The target was an autophagy-related protein of the ATG8 family, from the flowering-plant group Pentapetalae.

Target sequence: MGKAKSFKDEFTFEQRLDEATDMLAKYPDRVPVIAEKYSRTDLPVLEKKKFLVPKDMSVGHFIHILSGRLRLAPGKALFVFVKDTLPQTSCLLNSVYETYKDEDGFLYMCYSSEKTFGGVATVL

The binder was a nanobody (VHH) of 116 residues.

Starting sequence: QLQLVESGGGLVQAGGSLRLSCTASGSVLLMGWFRQGPGKEREFVAYIQWETGTTYYADSVKGRFTISRDNAKNTLYLQMNSLKSEDTAVYYCAARALYGRSGLVWGKGTRVTVSS

Computed backbone of the complex, before any changes:
């Protein structure tokens, strides 16, 4: 069996744009987020990868929610990357969204069990 | 329901310019342009968020194409400069209606042909 398709591989630009626009219009206090597994991590694949996240939620709080959805044991490491960068856990989702949102209107995040995205030598 | 009427397509020499127009019959959240070249899938060109005026462009057209709007006329424009043969396509106006069912509404398309 092949790997699960990424959200961008599964849907066309116009489909993603239409959905993100609809979500923003219906839920003005939230931002649309796609969370996908880093391909080299041992973490499970999320059943649902689309999230409507409150603008005033911290990154740390969102990571906690993801840990629950992934059914991770207490203390299991979970890191979330945006464009190969680890946002500070104190940052609000709205700040991350406005800085890193895609042209299609979604914020794309990648989750991993390791603090280094693609290894320390490739990120730094 | 929301209807879109395009105009401005035609034949133009490489390096030339052309302006497309699209008028919407009702209120929109966004409007934009997509294009489909011969034997290719439809691709994003540019869009504008109607309320804020914020614009987005595909990498292939940045610096050459300018999207704009006239709120009073409910009309979208695409100014295409420095045209290349790769820009030959049917250009479709698309919009997300402010009211009604979800999904993009599409115009009939206007053909742009860039000759060498």
């Amino acid at each position: 069996m092949g790997k699960a398709k990424s959200f961008k591989d599964e849907f066309t630009f116009e489909q993603r744009l239409d959905e993100a626009t609809d979500m923003l219009a219906k839920y003005p206090d939230r931002v649309p987020v796609i969370a996908e597994k880093y391909s080299r991590t041992d973490l499970p694949v999320l059943e649902k990868k689309k999230f409507l996240v409150p603008k005033d939620m911290s990154v740390g709080h969102f990571i906690h929610i993801l840990s629950g959805r992934l059914r991770l044991a207490p203390g299991k490491a979970l890191f979330v990357f945006v464009k190969d960068t680890l946002p500070q856990t104190s940052c609000l989702l709205n700040s991350v969204y406005e800085t890193y949102k895609d042209e299609d209107g979604f914020l794309y995040m990648c989750y991993s069990s390791e603090k280094t995205f693609g290894g320390v030598a490739t990120v730094l | 329901q929301l209807q879109l009427v395009e105009s401005g397509g035609g034949l133009v020499q490489a390096g030339g310019s052309l302006r497309l127009s699209c008028t919407a019959s009702g209120s929109v959240l966004l409007m934009g342009w997509f294009r489909q070249g011969p034997g290719k899938e439809r691709e994003f060109v540019a869009y504008i968020q109607w309320e804020t005026g914020t614009t987005y462009y595909a990498d292939s057209v940045k610096g050459r194409f300018t999207i704009s709007r006239d709120n009073a006329k409910n009309t979208l424009y695409l100014q295409m400069n420095s045209l290349k043969s790769e820009d030959t396509a049917v250009y479709y106006c698309a919009a997300r209606a402010l009211y009604g069912r979800s999904g993009l509404v599409w115009g009939k398309g206007t053909r742009v042909t860039v000759s060498s």

The site comprised a helical stretch of the target (F13, E14, L17, D18, E19, T21 and D22) and the loop residues K101 and E103. Numbering is sequential along each chain and follows no antibody scheme, and every swap was made in the binder. All structures and binding effects here are model predictions, and experiments might show something different.

## Mutant 1: L30Q, Y47R, S102G

If tested, L30Q with Y47R and S102G should come out behind the parent, the best design so far, which here was the starting sequence. Neither design settled into a reliable pose on the target, so contacts could not explain the difference.

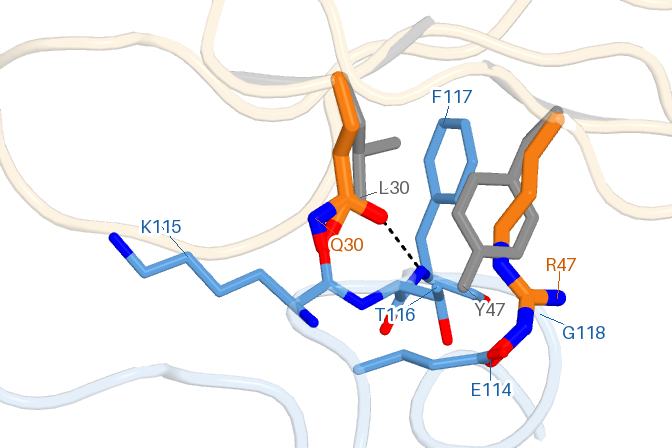
Y47R and L30Q near target E114 to G118, with the old binder laid onto the new pose, old side chains in gray, new ones in orange and target residues in blue. These views use one predicted model apiece and draw its polar contacts as dashes; the description keeps to bonds found in a majority of the models.

## Mutant 2: L30N, Y47A, L104Y

L30N, Y47A and L104Y together produced looser predicted binding than the parent. Like the first mutant, this one gave up a leucine and an aromatic ring at positions 30 and 47, but its placement was too uncertain to show whether that mattered. The starting sequence remained the parent.

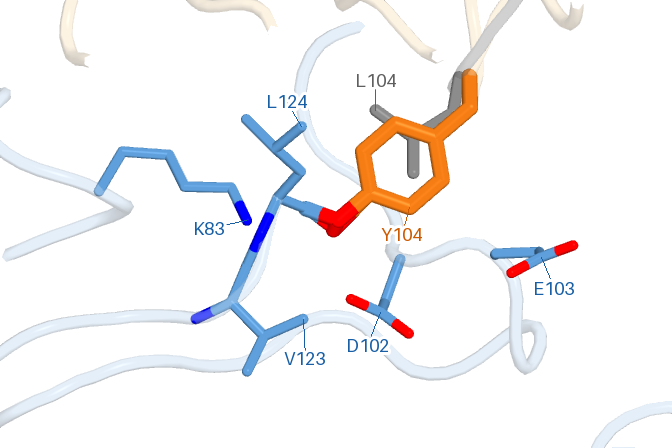
L104Y near target K83, D102, E103, V123 and L124, with the old binder laid onto the new pose.

## Mutant 3: S102R

The predicted effect of S102R on target engagement was a large improvement. Where the serine version had no dependable pose, the arginine lay against target D18, E19 and D22 and formed salt bridges with D18 and E19. A long, positively charged side chain suits this cluster of carboxylates, and it probably anchored the nanobody on the helix. S102R was carried forward.

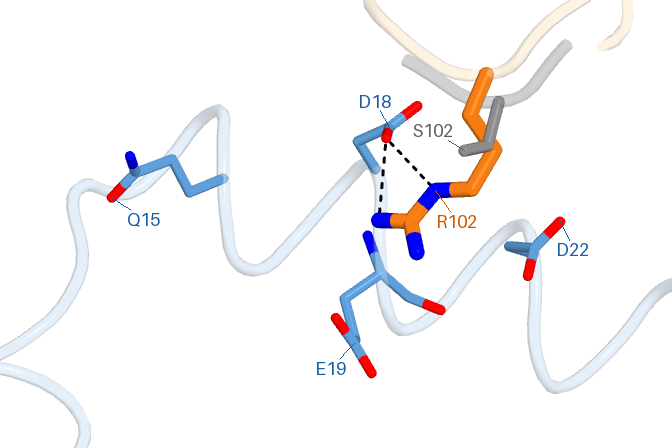
S102R with target Q15, D18, E19 and D22.

## Mutant 4: G103Q

G103Q should fall far behind the parent if tested. Binder G103 had hydrogen-bonded through its backbone to target D18, and with glutamine the complex was no longer modelled with confidence. Glycine allows close approach and backbone angles that other residues disfavor, and this loop may have needed either.

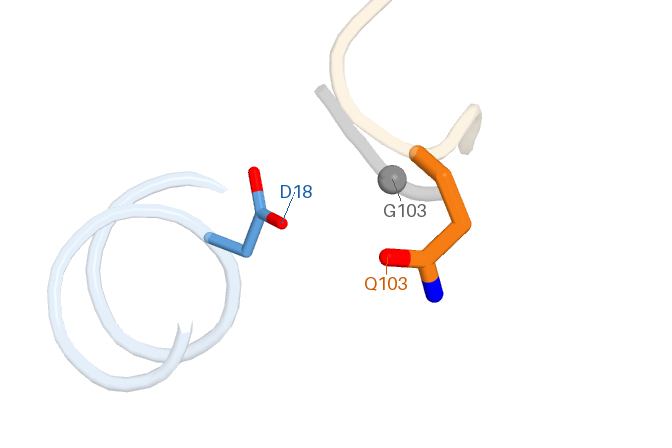
G103Q with target D18.

## Mutant 5: Y47G

Y47G gave much looser computed binding than the parent. The tyrosine had rested on target F13 and L17 and hydrogen-bonded to the backbone of target E103, linking the helix and loop parts of the site. Glycine has no side chain to do either job, which likely explains why no reliable pose remained.

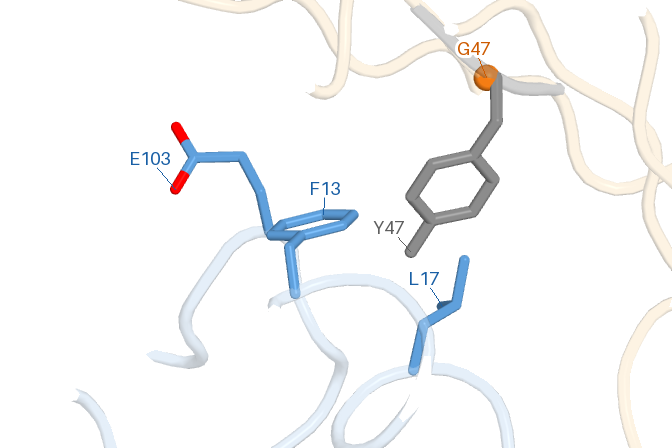
Y47G with target F13, L17 and E103, the mutant laid onto the parent's pose.

## Mutant 6: V28T

With V28T, predicted engagement was comparable to the parent's. Neither valine nor the similarly shaped, more polar threonine kept up a contact with the target. Binder Y47 lost its packing on target F13, at no evident cost. The swap was not kept.

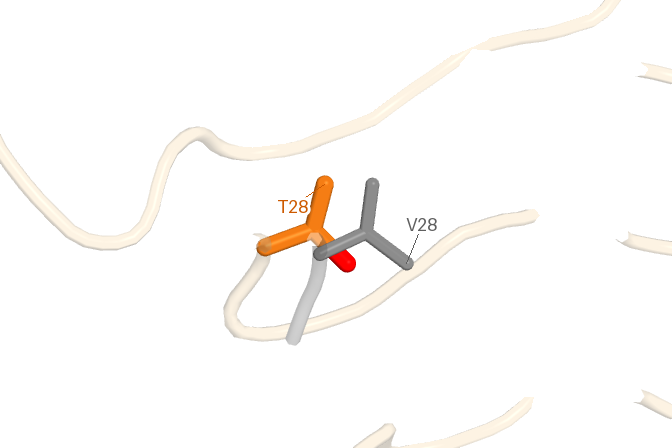
V28T, with no target residue near enough to be drawn.

## Mutant 7: L30N, Y47F

In a test, L30N with Y47F would be expected to trail the parent by a wide margin. Binder L30 had packed against target L17 and T21, a surface less suited to polar asparagine. Phenylalanine kept the ring at position 47 but lacked the hydroxyl to bond with the backbone of target E103. The pose became uncertain, and either swap could have been responsible.

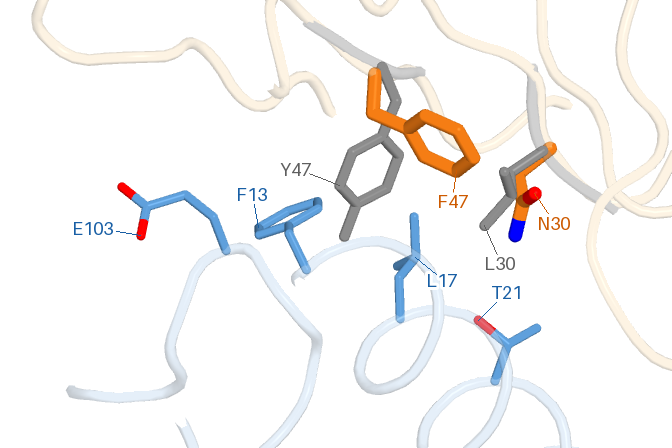
Y47F and L30N with target F13, L17, T21 and E103, the mutant laid onto the parent's pose.

## Mutant 8: R102Y

Compared with the parent, R102Y produced far weaker modelled binding. The arginine's salt bridges to target D18 and E19 could not be made by tyrosine, and the nanobody had no trustworthy placement. Since tyrosine is large but neutral, bulk alone appeared insufficient at this acidic patch.

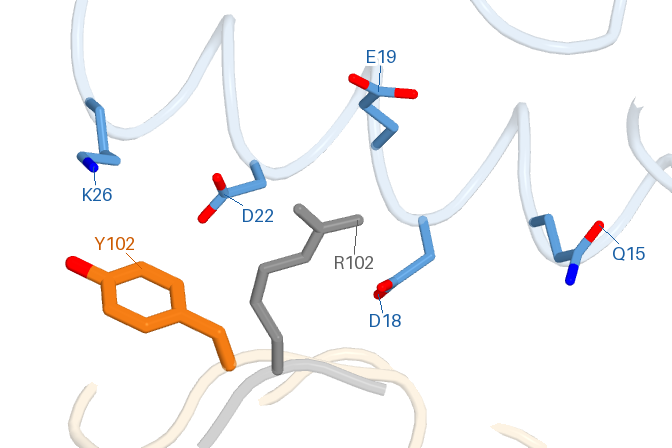
R102Y with target Q15, D18, E19, D22 and K26.

## Mutant 9: G103N

G103N sharply reduced predicted engagement. The parent's pose, with its backbone hydrogen bond from this position to target D18, gave way to an uncertain one. Asparagine is smaller than glutamine and more tolerant of glycine-like backbone angles, so the result suggested there was little room here for a side chain.

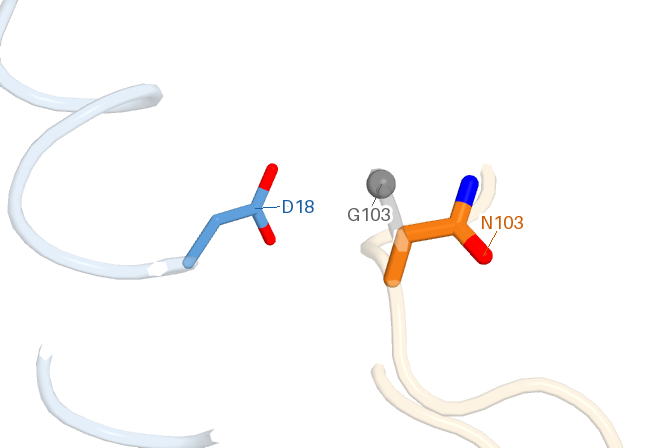
G103N with target D18.

## Mutant 10: L30Y, Q49H

If tested, L30Y with Q49H should come out far behind the parent. Binder L30 had sat against target L17 and T21, whereas Q49 had no lasting contact. The mutant could not be placed reliably. A tyrosine too bulky for the leucine's space was a plausible cause, though the histidine could not be ruled out.

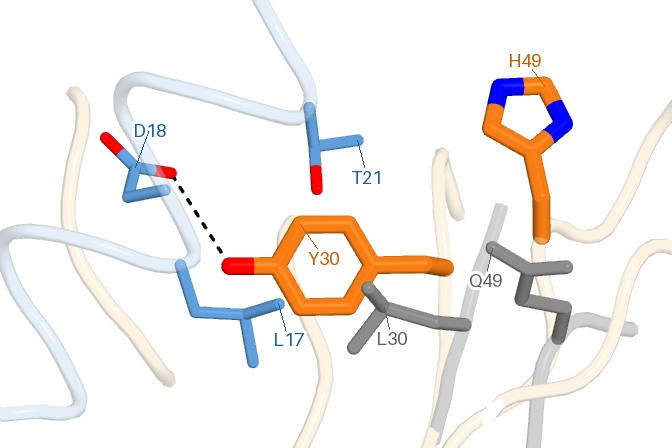
L30Y and Q49H with target L17, D18 and T21.

## Mutant 11: L29Q, R96K

L29Q with R96K produced tighter predicted binding than the parent. Binder L29 had packed against target T21, while glutamine only grazed T21 and A25. Lysine at position 96 kept the salt bridges to target D18 and D22, lost the hydrogen bond to the D18 backbone, and shifted its packing from D22 to T21.

Binder R102 also lost its salt bridge to target D18 and its packing on D18 and E19, so the contacts did not readily explain the gain. A polar residue may have suited the edge of the interface at position 29, but neither swap was made alone. Both were carried forward.

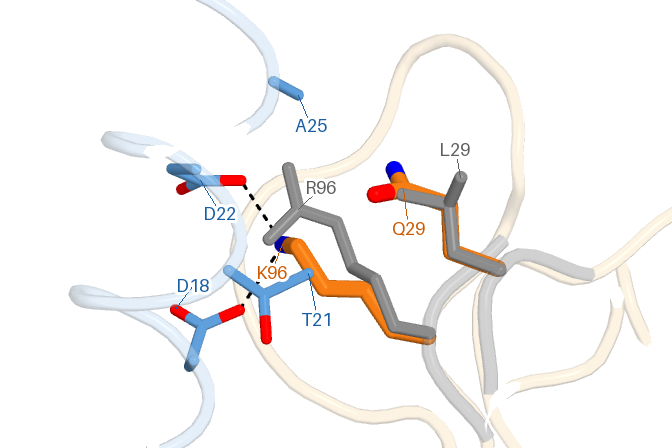
R96K and L29Q with target D18, T21, D22 and A25.

## Mutant 12: Q29D, Y47L

The computed effect of Q29D with Y47L was a large drop in engagement. No convincing pose remained. Leucine is hydrophobic, but it lacked both the ring that had covered target F13 and L17 and the hydroxyl that had reached target E103. Aspartate at position 29 also added negative charge where glutamine had brushed an acidic helix, so both swaps may have contributed.

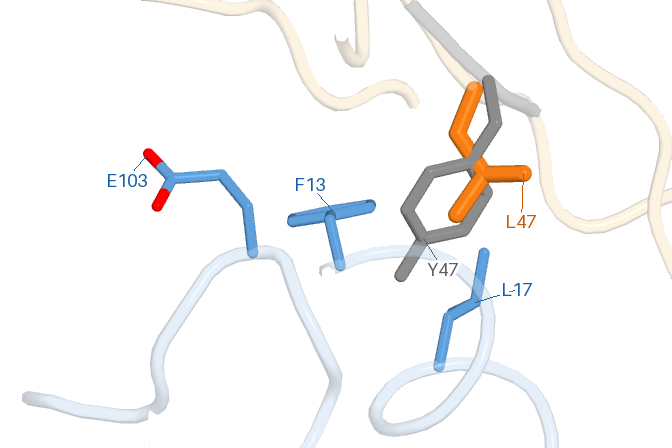
Y47L with target F13, L17 and E103, the mutant laid onto the parent's pose.

## Mutant 13: Q29L, Q49L, K96R

Q29L, Q49L and K96R together should rank behind the parent in a test. The two reversions restored L29's packing on target T21, along with R96's hydrogen bond to the target D18 backbone and its packing on D22. Position 49 still made no steady contact.

Elsewhere, binder R102 regained its packing and salt bridge with target D18, binder Y56 gained a hydrogen bond to target K101, and binder Y47 slipped off target F13. The added polar contacts thus brought no predicted advantage, consistent with the earlier preference for Q29 and K96 as a pair.

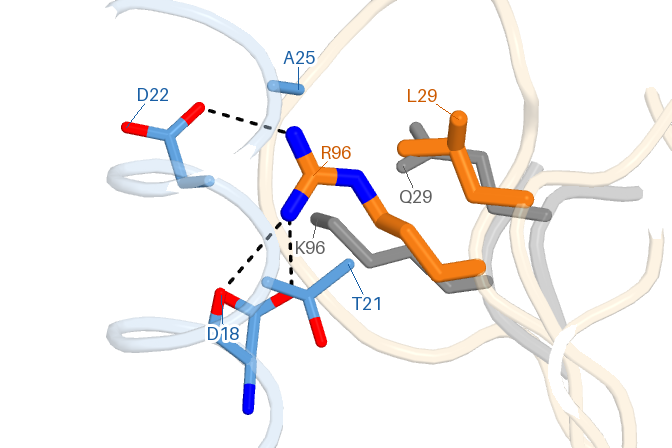
K96R and Q29L with target D18, T21, D22 and A25.

## Mutant 14: L30I, K96R, L104F

L30I, K96R and L104F gave tighter modelled binding than the parent. Binder L104 had packed only on target E14, while phenylalanine spread across E14, L17 and D18. Isoleucine at position 30 kept the contacts with target L17 and T21. R96 held on to target D18 and T21 but lacked lysine's salt bridge to D22, and binder R102 gained packing on D18 and salt bridges to D18 and E19.

The ring's broader coverage of the helix was a likely contributor, although the credit could not be divided. All three swaps passed into the new parent.

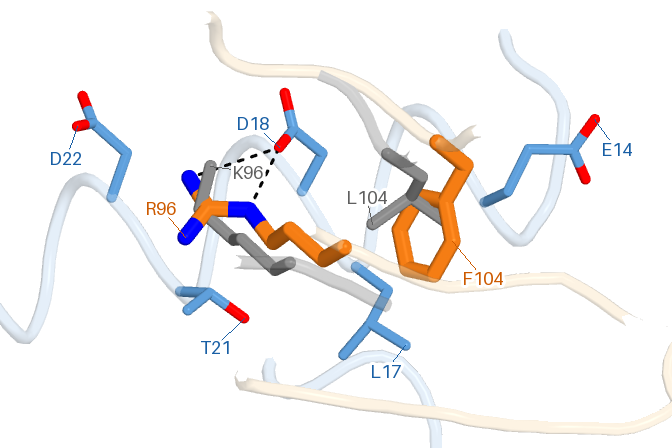
K96R and L104F with target E14, L17, D18, T21 and D22.

## Mutant 15: Q29L, I30L, R102K

Predicted engagement with Q29L, I30L and R102K was reduced. Binder R102 had formed salt bridges with target D18, E19 and D22, whereas lysine bridged only to E19 and packed on D18. Arginine's broad guanidinium group may be better at serving several carboxylates at once.

The other swaps clouded that reading. L29 packed more fully on target T21, while L30 touched only target L17. Binder R96 also traded its T21 packing for a salt bridge to target D22.

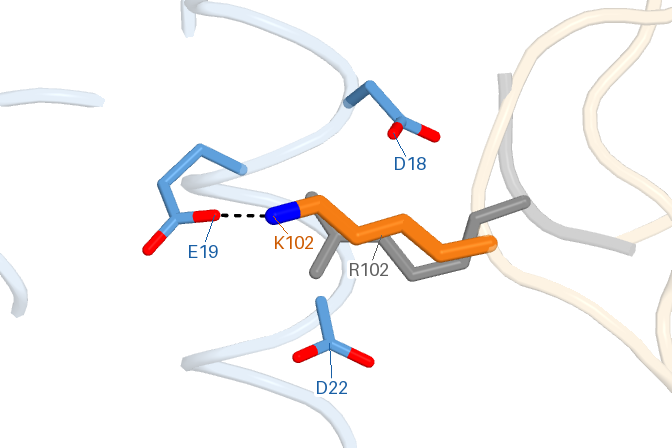
R102K with target D18, E19 and D22.

## Mutant 16: Y47V

If tested, Y47V should land far behind the parent. Valine still reached target L17 but lost F13 and the hydrogen bond to the E103 backbone, and binder F44 also came away from target E103. As a lone swap, it indicated that a small hydrophobic side chain could not replace the tyrosine, probably because it could not span helix and loop.

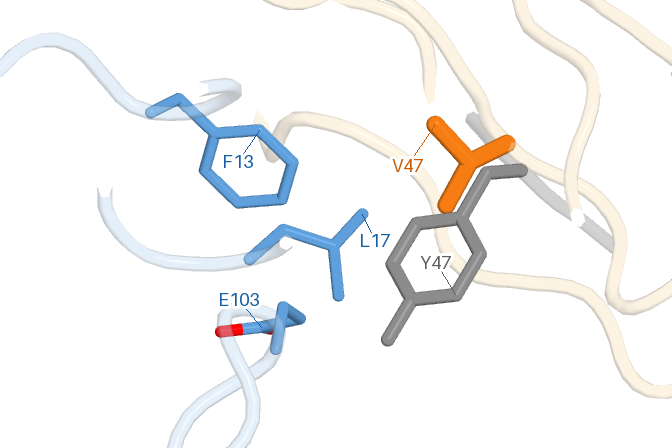
Y47V with target F13, L17 and E103.

## Mutant 17: Y56A, R102L

Y56A with R102L produced looser computed binding than the parent. Alanine at position 56 still touched target E103, as tyrosine had. Leucine at position 102 made no persistent contact, giving up the salt bridges to target D18, E19 and D22. The lost charge was the likelier cause, though Y56A was never examined separately.

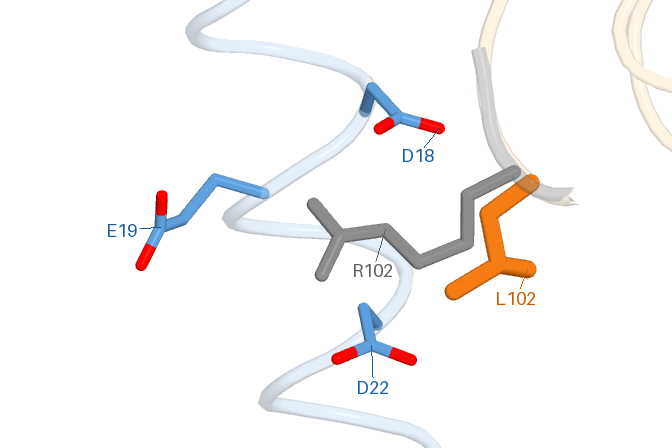
R102L with target D18, E19 and D22.

## Mutant 18: F104M

F104M lowered predicted engagement relative to the parent. Phenylalanine had covered target E14, L17 and D18, while methionine only skimmed E14 and D18, and binder R102 lost its packing on D18. Binder Q29 packed more closely on target T21, and binder R96 gained packing and a salt bridge with target D22, but these did not compensate. A flat, rigid ring seemed to fit this face of the helix better than a flexible chain.

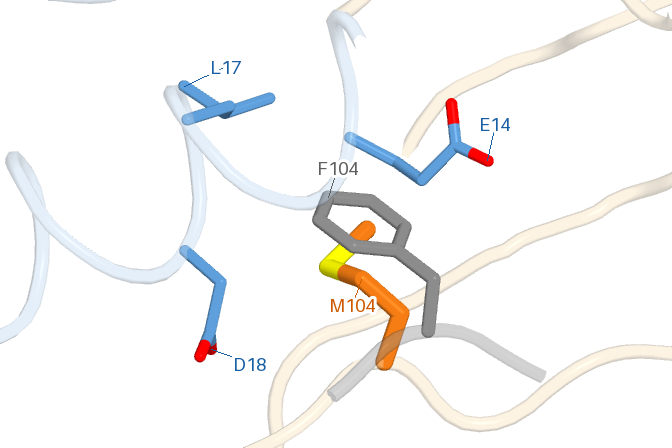
F104M with target E14, L17 and D18.

## Mutant 19: Y47V, R96K

Y47V with R96K would be expected to come out far behind the parent. Valine made only glancing contact with target F13 and L17 and had no hydrogen bond to E103. Binder F44 and K62 lost their packing and salt bridge, respectively, with target E103, and the like-charged binder D59 moved away from it too. Lysine at position 96 kept target D18 and T21 and added a salt bridge to D22. Given the result for Y47V alone, losing the tyrosine probably dominated.

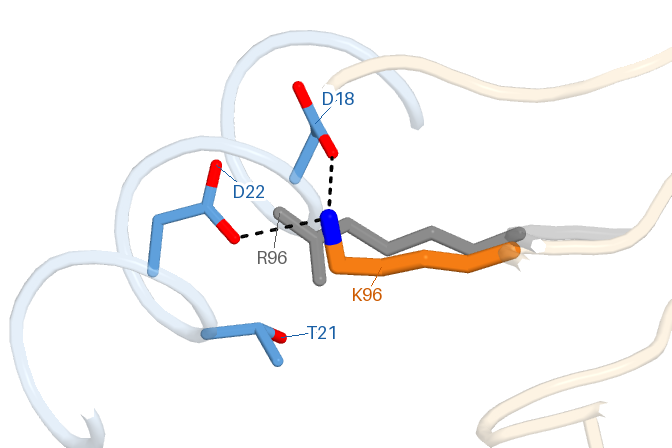
R96K with target D18, T21 and D22.

## The resulting design and the target's preferences

Mutant 14 was the best design overall and was predicted to bind far better than the start. It carried L29Q, L30I, S102R and L104F, with position 96 back at its original arginine.

Final sequence: QLQLVESGGGLVQAGGSLRLSCTASGSVQIMGWFRQGPGKEREFVAYIQWETGTTYYADSVKGRFTISRDNAKNTLYLQMNSLKSEDTAVYYCAARALYGRRGFVWGKGTRVTVSS

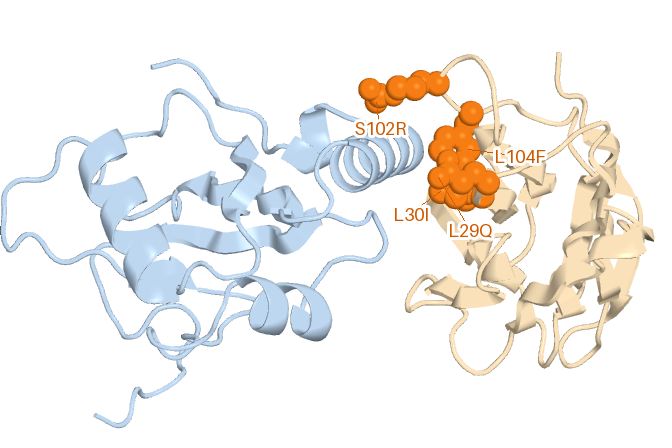
The whole final complex, with the target in pale blue, the binder in pale orange and the side chains that differ from the start as orange spheres.

The predictions favored positive charge facing target D18, E19 and D22. Arginine at binder position 102 was the clearest preference, as designs with serine, tyrosine, lysine or leucine there all ranked below their arginine counterparts, although the last two carried other swaps. Position 96 formed salt bridges as either arginine or lysine. Binder R42 and K62 paired with target E14 and E103, respectively, but were never varied.

On the nonpolar part of the site, the predictions favored binder Y47, whose ring covered target F13 and L17 while its hydroxyl reached the loop. They also favored phenylalanine at binder position 104, isoleucine or leucine at 30, and glycine at 103 for the backbone bond to target D18. Binder F34, F44, Y56 and W106 completed the packing around target F13, E14 and E103, while the peripheral binder positions 28 and 29 accepted neutral polar residues.

By these predictions, the swaps to avoid were those that replaced binder Y47, added a side chain at G103, removed the charge of R102 or exchanged the ring of F104 for a flexible chain. Polar or bulky residues at position 30 also looked unfavorable, though they appeared only alongside other swaps.